The target is a DUF2283 domain-containing protein from Methanosarcina: MQKGDRKQMSDFKREINLWNYDAETDILFFRDNRIKYHSSILLGDLIVELDETETPMGMELLNASVNFRISKTVLRNIKKISAEVDISKEEIKVKMKIFVISRNARIEKVSTAFGINDINLQPVQTAMVY

The starting binder is an antibody Fv: VH: QVQLQESGPGLVKPSETLSLTCTVSGFSVSSTAWHWVRQAPGKGLEWLGVILMNGKTYYNTPFTSRLTISVDTSKNQFSLKLSSVTAADTAVYYCARSDTQAFDHWGQGTLVTVSS VL: EIVLTQSPDFQSVTPKEKVTITCRASQSVGLNLHWYQQKPDQSPKLLIKHASTLESGIPSRFSGSGSGTDFTLTINSLEAEDAATYYCQQFSGRQWTFGQGTKLEIK

Structure prediction before any mutation:
């Protein structure tokens, strides 16, 4: 890790304290509800929530069962949720991971999204963990 | 205050390369991403591609082998080259800027006719 | 590839009527669906972004709704100047795509 690279980019690690999965709407969300919401980045089915400094503080995934390729029943019993949001000067890349137990096995599922940074969001790398 | 203006030849012969330039004023071409969109006569809009601040490009799938988008920061311009053109490439060509993946600024458009 | 299908292709309407145009996506696009107006011999003009956010300077008679696959553009109390072709547009998977367009003519 080079010092010069970090002068132009901020890294954040956030402990998420709230999540919910709604099977009727098939929406999974998680966020740090201690931080005030300011705006969103919409990347297809994946929505990144930002605070006043435009730093990621939460996430929503529409059509979660389809995106993770697992049943809604399994989604009700998520054991871990994490996400990585990489905002560069040019692009926005997102990865969301969940861990679930199905038939007594641990299963990791990943959903990703991509966008361009056409609104000059400040570069930041944010890891969010529940 | 942001203005986009397309320029280039209005007539191109089949099999040759269509070449257009978009001149940007009121905003730096190096500050965001820039798109090309076209519209055949009487038809709908078709996105062609985008160039990002770092020079990376993404092209609409049918055009990946024929399309080149580039930037000239010294002239505050970006350009389109479409090789091996046919009559199907006759269209009005627009340059555009995106904001949160929507196109908020458009050039006036320039008609390019592909004909013998 | 995501296909956007608009309905109707064409509509002839009287001023002051309420007009509804729909856009259906072949797969979910979430809220990343945008609407444009294009008058004859003019460039497209952004009306609504992210399904329902009215662009600055656009009259309040325009509104949008929907999410996922089904979207609606509504024009309340149509004006003669609203005669145009309307397009929806989505972004997903590094692709920007447009619907086929809906042409409105006013009597």
């Amino acid at each position: 890790m080079q010092k010069g690279d970090r002068k132009q980019m901020s890294d954040f690690k956030r402990e998420i304290n709230l999540w919910n999965y709604d099977a009727e709407t098939d929406i999974l969300f998680f966020r740090d509800n201690r931080i005030k919401y300011h705006s969103s980045i919409l990347l297809g089915d994946l929505i990144v929530e930002l605070d006043e400094t435009e730093t990621p503080m939460g996430m929503e995934l529409l059509n979660a069962s389809v995106n993770f390729r697992i049943s809604k029943t399994v989604l009700r019993n998520i054991k871990k949720i994490s996400a990585e949001v990489d905002i560069s000067k040019e692009e926005i890349k997102v990865k969301m991971k969940i861990f679930v137990i199905s038939r007594n096995a641990r299963i990791e599922k990943v959903s990703t999204a991509f966008g361009i940074n056409d609104i000059n969001l400040q570069p930041v790398q944010t890891a969010m963990v529940y | 205050q942001v203005q986009l203006q397309e320029s280039g030849p209005g007539l191109v012969k089949p099999s040759e390369t269509l070449s257009l330039t978009c001149t940007v004023s009121g905003f730096s071409v190096s500050s965001t991403a820039w798109h090309w969109v076209r519209q055949a006569p009487g038809k709908g809009l078709e996105w062609l591609g985008v160039i990002l601040m770092n020079g990376k490009t993404y092209y609409n799938t049918p055009f990946t082998s024929r399309l080149t988008i580039s930037v000239d920061t010294s002239k505050n311009q970006f350009s389109l080259k479409l090789s091996s053109v046919t009559a199907a490439d006759t269209a009005v060509y627009y340059c555009a800027r995106s904001d949160t993946q929507a196109f908020d600024h458009w050039g006036q458009g320039t008609l390019v006719t592909v004909s013998s | 590839e995501i296909v956007l299908t608009q309905s109707p292709d064409f509509q002839s309407v009287t001023p002051k009527e309420k007009v509804t145009i729909t856009c259906r996506a072949s797969q979910s696009v979430g809220l990343n669906l945008h609407w444009y107006q294009q008058k004859p011999d003019q460039s497209p003009k952004l009306l609504i972004k992210h399904a329902s956010t009215l662009e600055s300077g656009i009259p309040s008679r325009f509104s949008g709704s929907g999410s996922g696959t089904d979207f609606t553009l509504t024009i309340n109390s149509l004006e003669a100047e609203d005669a145009a072709t309307y397009y929806c547009q989505q972004f997903s998977g590094r692709q920007w795509t447009f619907g086929q367009g809906t042409k409105l003519e006013i009597k």

The site centres on target strands bearing L42, E91 and F114 to I116, with adjoining loops that present the acidic D45, E90 and D118. Numbering is sequential along each chain; binder residues are marked heavy or light, and all others belong to the target. Every structure and outcome here is a prediction, with no affinity measurement behind it. Each candidate is made from and compared with the incumbent, the best design so far.

## Candidate 1: light F91V

Light F91V is expected to leave binding about the same. The phenylalanine in CDR-L3 rests against F114 and G115, whereas valine makes no lasting contact. New packing elsewhere, including heavy A33 against D118, may compensate. The start remains the incumbent.

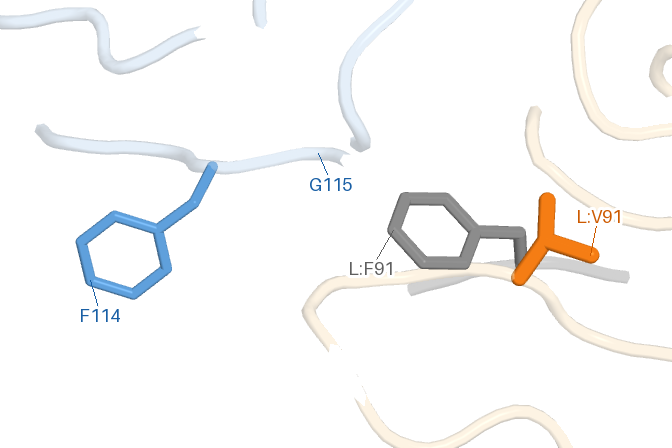
Light F91V beside F114 and G115, with the old side chain gray, the new one orange and target residues blue. In every panel, a dashed line is a polar contact in that particular model; the description keeps to bonds found in a majority of the models.

## Candidate 2: heavy T100H and Q101K

Heavy T100H with heavy Q101K is expected to give a weaker binder. Both original CDR-H3 residues hydrogen-bond to D118 through their backbones; the threonine also touches I119, and the glutamine bonds to the I116 backbone. The variant cannot be placed reliably, perhaps because the new side chains disturb this loop's fit.

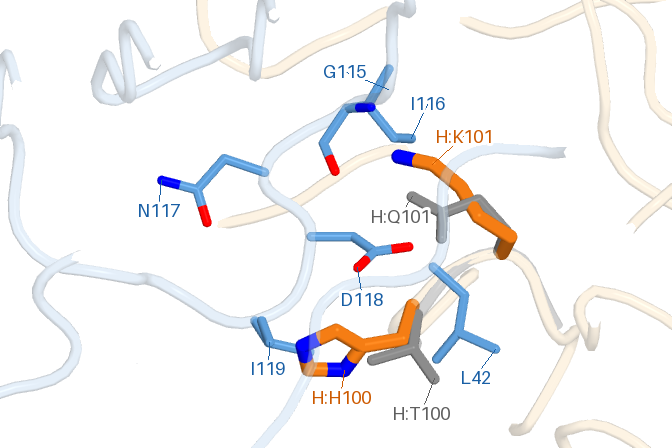
Heavy T100H and Q101K, overlaid on the incumbent's pose near I116, D118 and I119.

## Candidate 3: heavy S98K, light F91K

A weaker binder is expected from heavy S98K with light F91K. The serine's hydroxyl bonds to D118, while the phenylalanine covers F114 and G115. No dependable pose emerges. Lysine may be too long for the first position or too polar for the second.

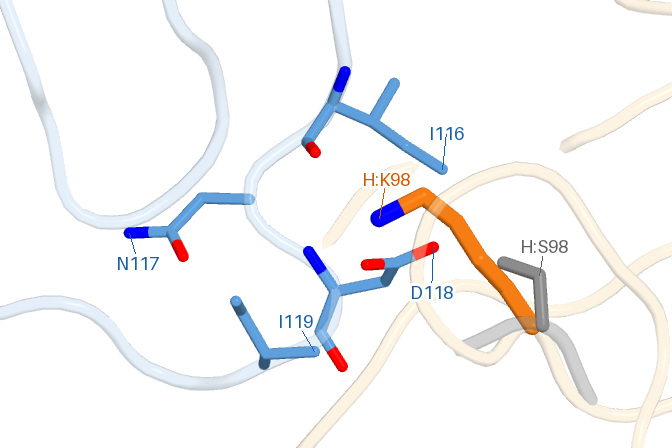
Heavy S98K, overlaid on the incumbent's pose near I116 to I119.

## Candidate 4: heavy A33Y

With heavy A33Y, the Fv is expected to be a much weaker binder. The CDR-H1 alanine only grazes I116, and the variant's placement is uncertain. Sparse contact need not mean spare room: a tyrosine ring probably crowds this spot.

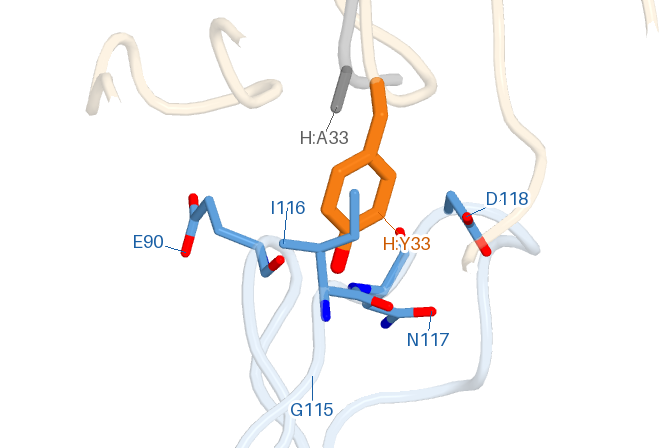
Heavy A33Y, overlaid on the incumbent's pose near E90, I116 and D118.

## Candidate 5: light G30N and F91L

Light G30N and light F91L together are expected to make a far weaker binder. The CDR-L1 glycine brushes G44, D45 and L62, and the leucine replaces the ring beside F114. The variant has no trustworthy pose, and since valine is tolerated at light 91, the contacts do not explain so large a loss.

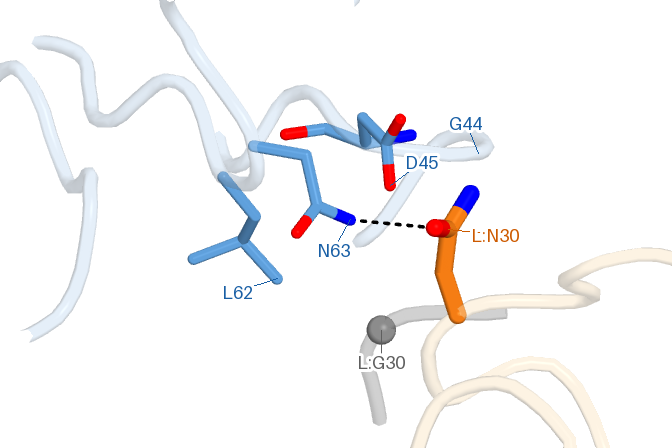
Light G30N beside G44, D45, L62 and N63.

## Candidate 6: heavy L52F, light V29R

Combining heavy L52F with light V29R is expected to weaken binding greatly. The CDR-H2 leucine nestles against E90, E91 and I116, while the valine scarcely reaches G44. No reliable complex results. The ring may overfill the leucine's space, or arginine may distort CDR-L1.

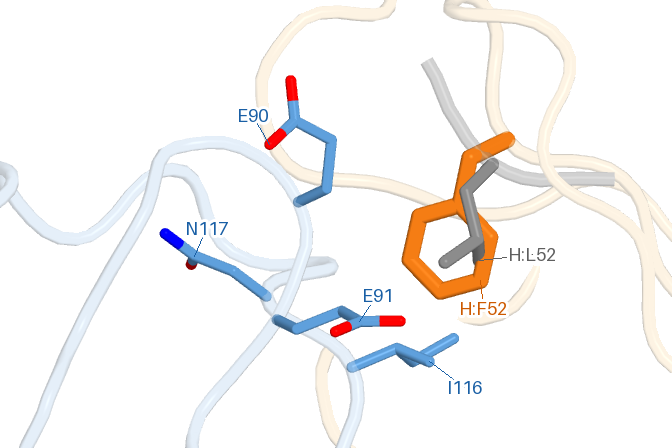
Heavy L52F, overlaid on the incumbent's pose near E90, E91 and I116.

## Candidate 7: heavy T100V and Q101L

The pair heavy T100V and heavy Q101L is expected to yield a much weaker binder. Two polar residues beside I116 to I119 become hydrophobic, and the pose is unresolved. Their bonds to D118 use backbone atoms, but side chains may still determine whether that backbone sits in place.

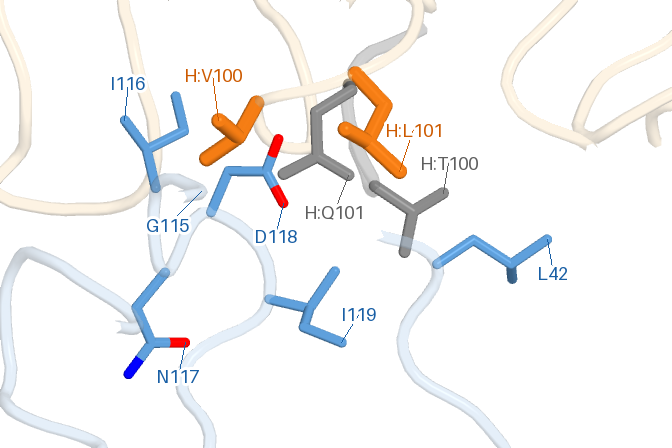
Heavy T100V and Q101L, overlaid on the incumbent's pose near I116, D118 and I119.

## Candidate 8: heavy N54K

Heavy N54K is expected to give a stronger binder. The asparagine touches only E90; lysine lies against K89 as well and bonds to E90 through its backbone. Heavy M53, heavy G55 and heavy K56 also gain backbone bonds to E90. The benefit plausibly comes from the whole CDR-H2 turn cradling this carboxylate, helped by the added positive charge. This candidate becomes the incumbent.

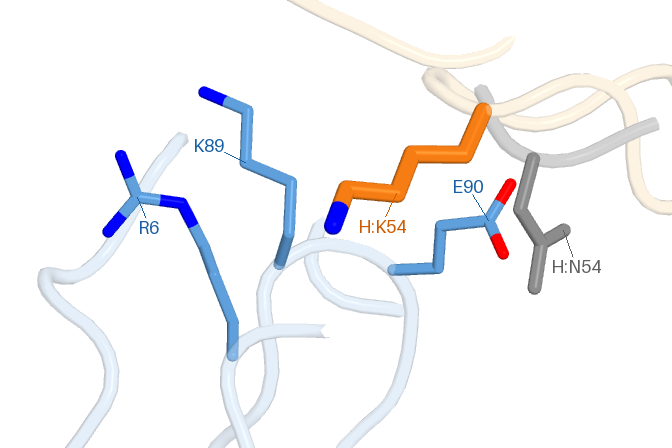
Heavy N54K beside R6, K89 and E90.

## Candidate 9: heavy L52V, light F91W

For heavy L52V with light F91W, the expectation is a weaker binder. Valine still meets E90 and I116 but no longer reaches E91. Tryptophan keeps F114 and G115 and adds L43. Elsewhere, heavy M53 loses its bond to E90 and heavy T32 its bond to the D118 backbone, losses that may outweigh the extra packing.

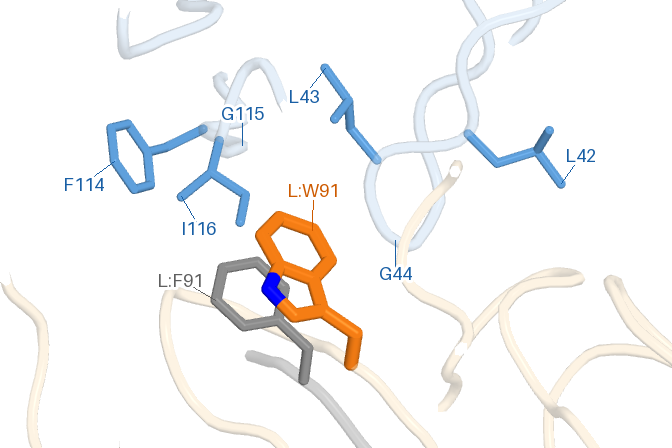
Light F91W beside L43, F114 and G115.

## Candidate 10: heavy Q101G, light N32Y

A far weaker binder is expected when heavy Q101G accompanies light N32Y. The glutamine bonds to I116 and D118, whereas the asparagine only skims L42 and G44. With no credible pose, the cause is open: glycine may loosen CDR-H3, or tyrosine may crowd the target.

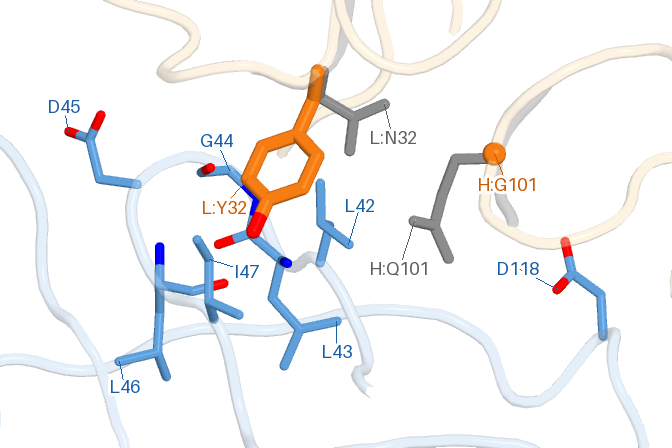
Heavy Q101G and light N32Y, overlaid on the incumbent's pose near L42, G44 and D118.

## Candidate 11: heavy D99Y, light G30Y

With heavy D99Y and light G30Y, the Fv is expected to be a stronger binder. Heavy Y99 keeps the backbone bond to D118 and adds packing against I119, while removing a negative charge near that acidic residue. Light Y30 settles against G44 and D45, which glycine hardly reaches. Either edit or both could account for the gain, and both pass into the new incumbent.

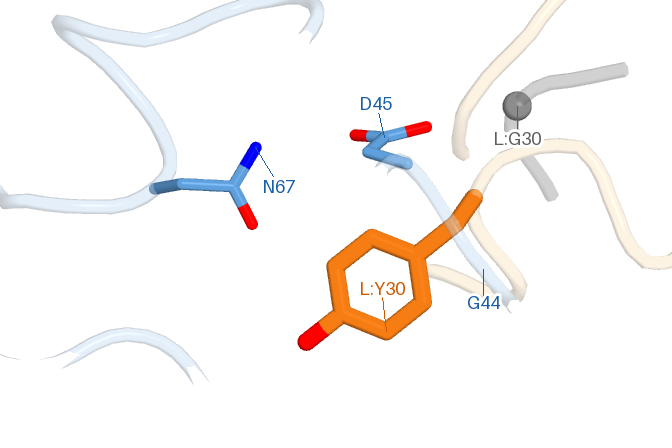
Light G30Y beside G44, D45 and N67.

## Candidate 12: heavy L52Y

Heavy L52Y is expected to produce a much weaker binder. Leucine fits against E90, E91 and I116, but the tyrosine variant finds no convincing placement. This single edit suggests that the space cannot take an aromatic ring, consistent with candidate 6.

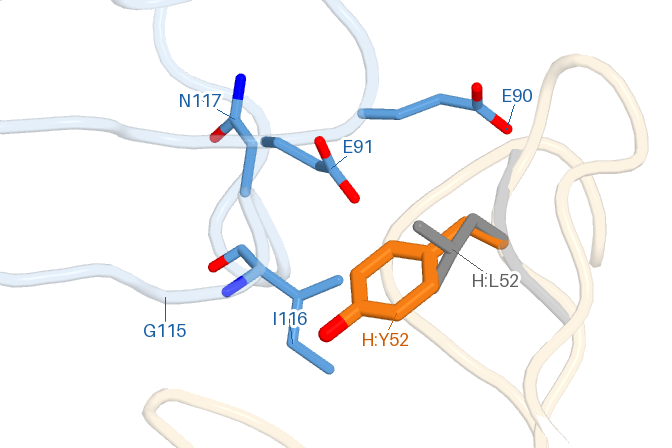
Heavy L52Y, overlaid on the incumbent's pose near E90, E91 and I116.

## Candidate 13: heavy L52F and K56R

Binding is expected to be far weaker with heavy L52F and heavy K56R. Alongside the leucine's packing, the lysine supplies a backbone bond to E90 and a salt bridge to E91. The variant's contacts are uncertain. Arginine preserves the charge, so the ring is the likelier cause, though the pair does not isolate it.

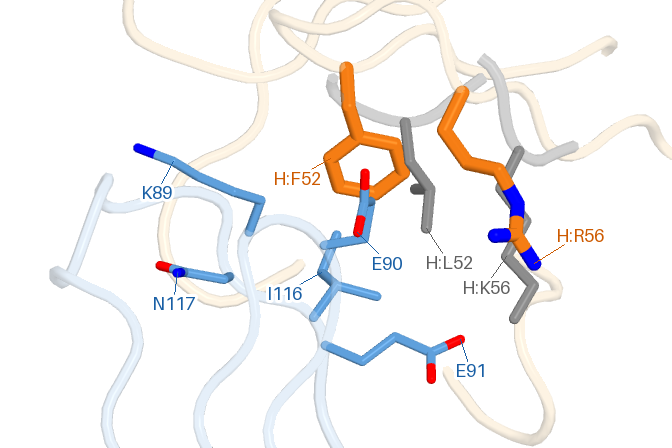
Heavy L52F and K56R beside E90, E91 and I116.

## Candidate 14: light R94Y

Light R94Y is expected to make the Fv a weaker binder. Arginine leans on F114 close to the like-charged K93; tyrosine removes that pairing and touches both F114 and I116. However, heavy K56 loses its bonds to E90 and E91, and heavy L52 loses contact with E91. The local gain seems to come at the expense of CDR-H2.

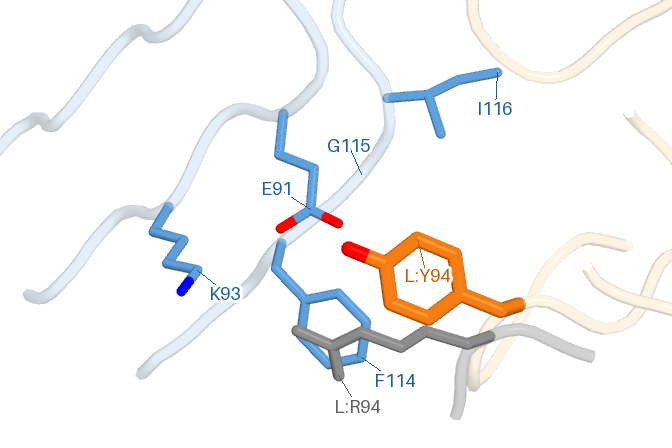
Light R94Y beside E91, K93, F114 and I116.

## Candidate 15: light Y30R and N32E

A stronger binder is expected from light Y30R with light N32E. Arginine retains the packing against G44 and D45 and, being a long hydrogen-bond donor, also reaches N67 and the T112 backbone. Glutamate keeps the incumbent's bond to the G44 backbone and adds packing there, while light L31 gains a backbone-to-backbone bond with G44. These gains appear to outweigh heavy Q101 losing its G115 contact and I116 bond. Both edits join the incumbent, their separate shares unknown.

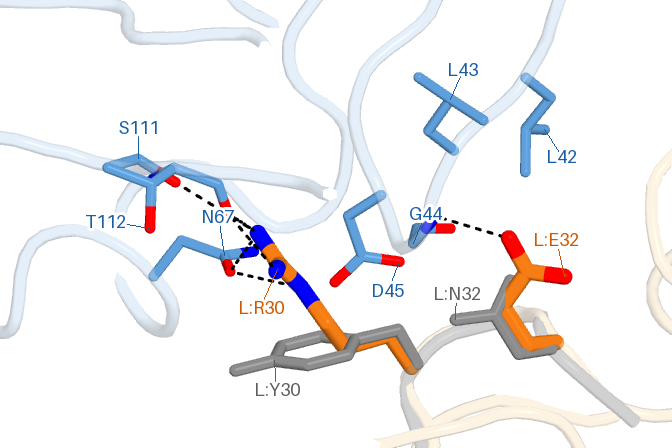
Light Y30R and N32E beside G44, D45, N67 and T112.

## Candidate 16: heavy G55R

The heavy G55R variant is expected to be a weaker binder. Glycine's backbone bond to E90 gives way to a salt bridge, which also brings arginine near the positive K89. Heavy M53 loses its hold on E90, and heavy T32 its bond to D118. Even with another new salt bridge, from light R94 to E91, the turn seems better served by glycine's flexibility.

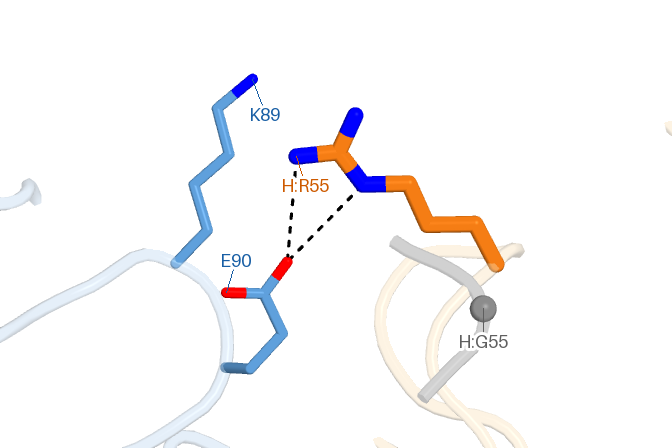
Heavy G55R beside K89 and E90.

## What the target favors

Candidate 15 is the best design and is expected to be a far stronger binder than the start. It carries heavy N54K, heavy D99Y, light G30R and light N32E: VH: QVQLQESGPGLVKPSETLSLTCTVSGFSVSSTAWHWVRQAPGKGLEWLGVILMKGKTYYNTPFTSRLTISVDTSKNQFSLKLSSVTAADTAVYYCARSYTQAFDHWGQGTLVTVSS VL: EIVLTQSPDFQSVTPKEKVTITCRASQSVRLELHWYQQKPDQSPKLLIKHASTLESGIPSRFSGSGSGTDFTLTINSLEAEDAATYYCQQFSGRQWTFGQGTKLEIK

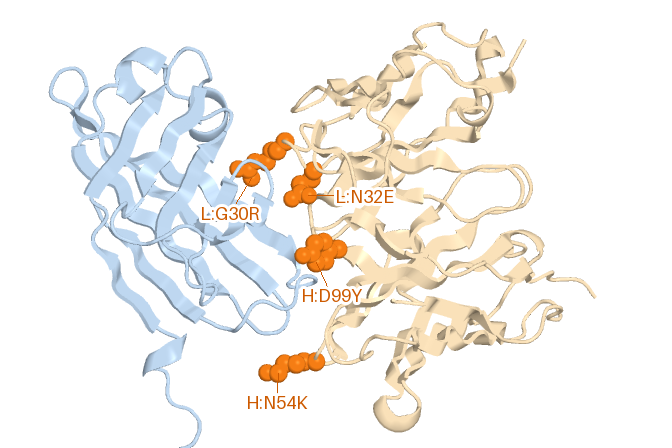
The final complex, with the target pale blue, the binder pale orange and side chains that differ from the start as orange spheres.

The predictions favor a binder that holds two acidic residues largely through its backbone: E90 with heavy 53 to 56, and D118 with heavy 99 to 101. Around E90 they prefer lysine at heavy 54, glycine at heavy 55 and leucine at heavy 52, with heavy K56 pairing with E91. Around D118, the best design keeps the polar heavy S98, T100 and Q101 and sets a tyrosine at heavy 99 against I119.

Light F91, R94 and W96 cover the F114 to I116 strand, although valine can stand in at light 91. Near G44, the favored combination is a long donor, arginine, at light 30 with glutamate at light 32.

The predictions most clearly disfavor aromatic bulk at heavy 33 and heavy 52, along with the paired replacements tried at heavy 100 and 101. They also argue against adding a salt bridge or hydrophobic contact when it costs the backbone hydrogen bonds around E90.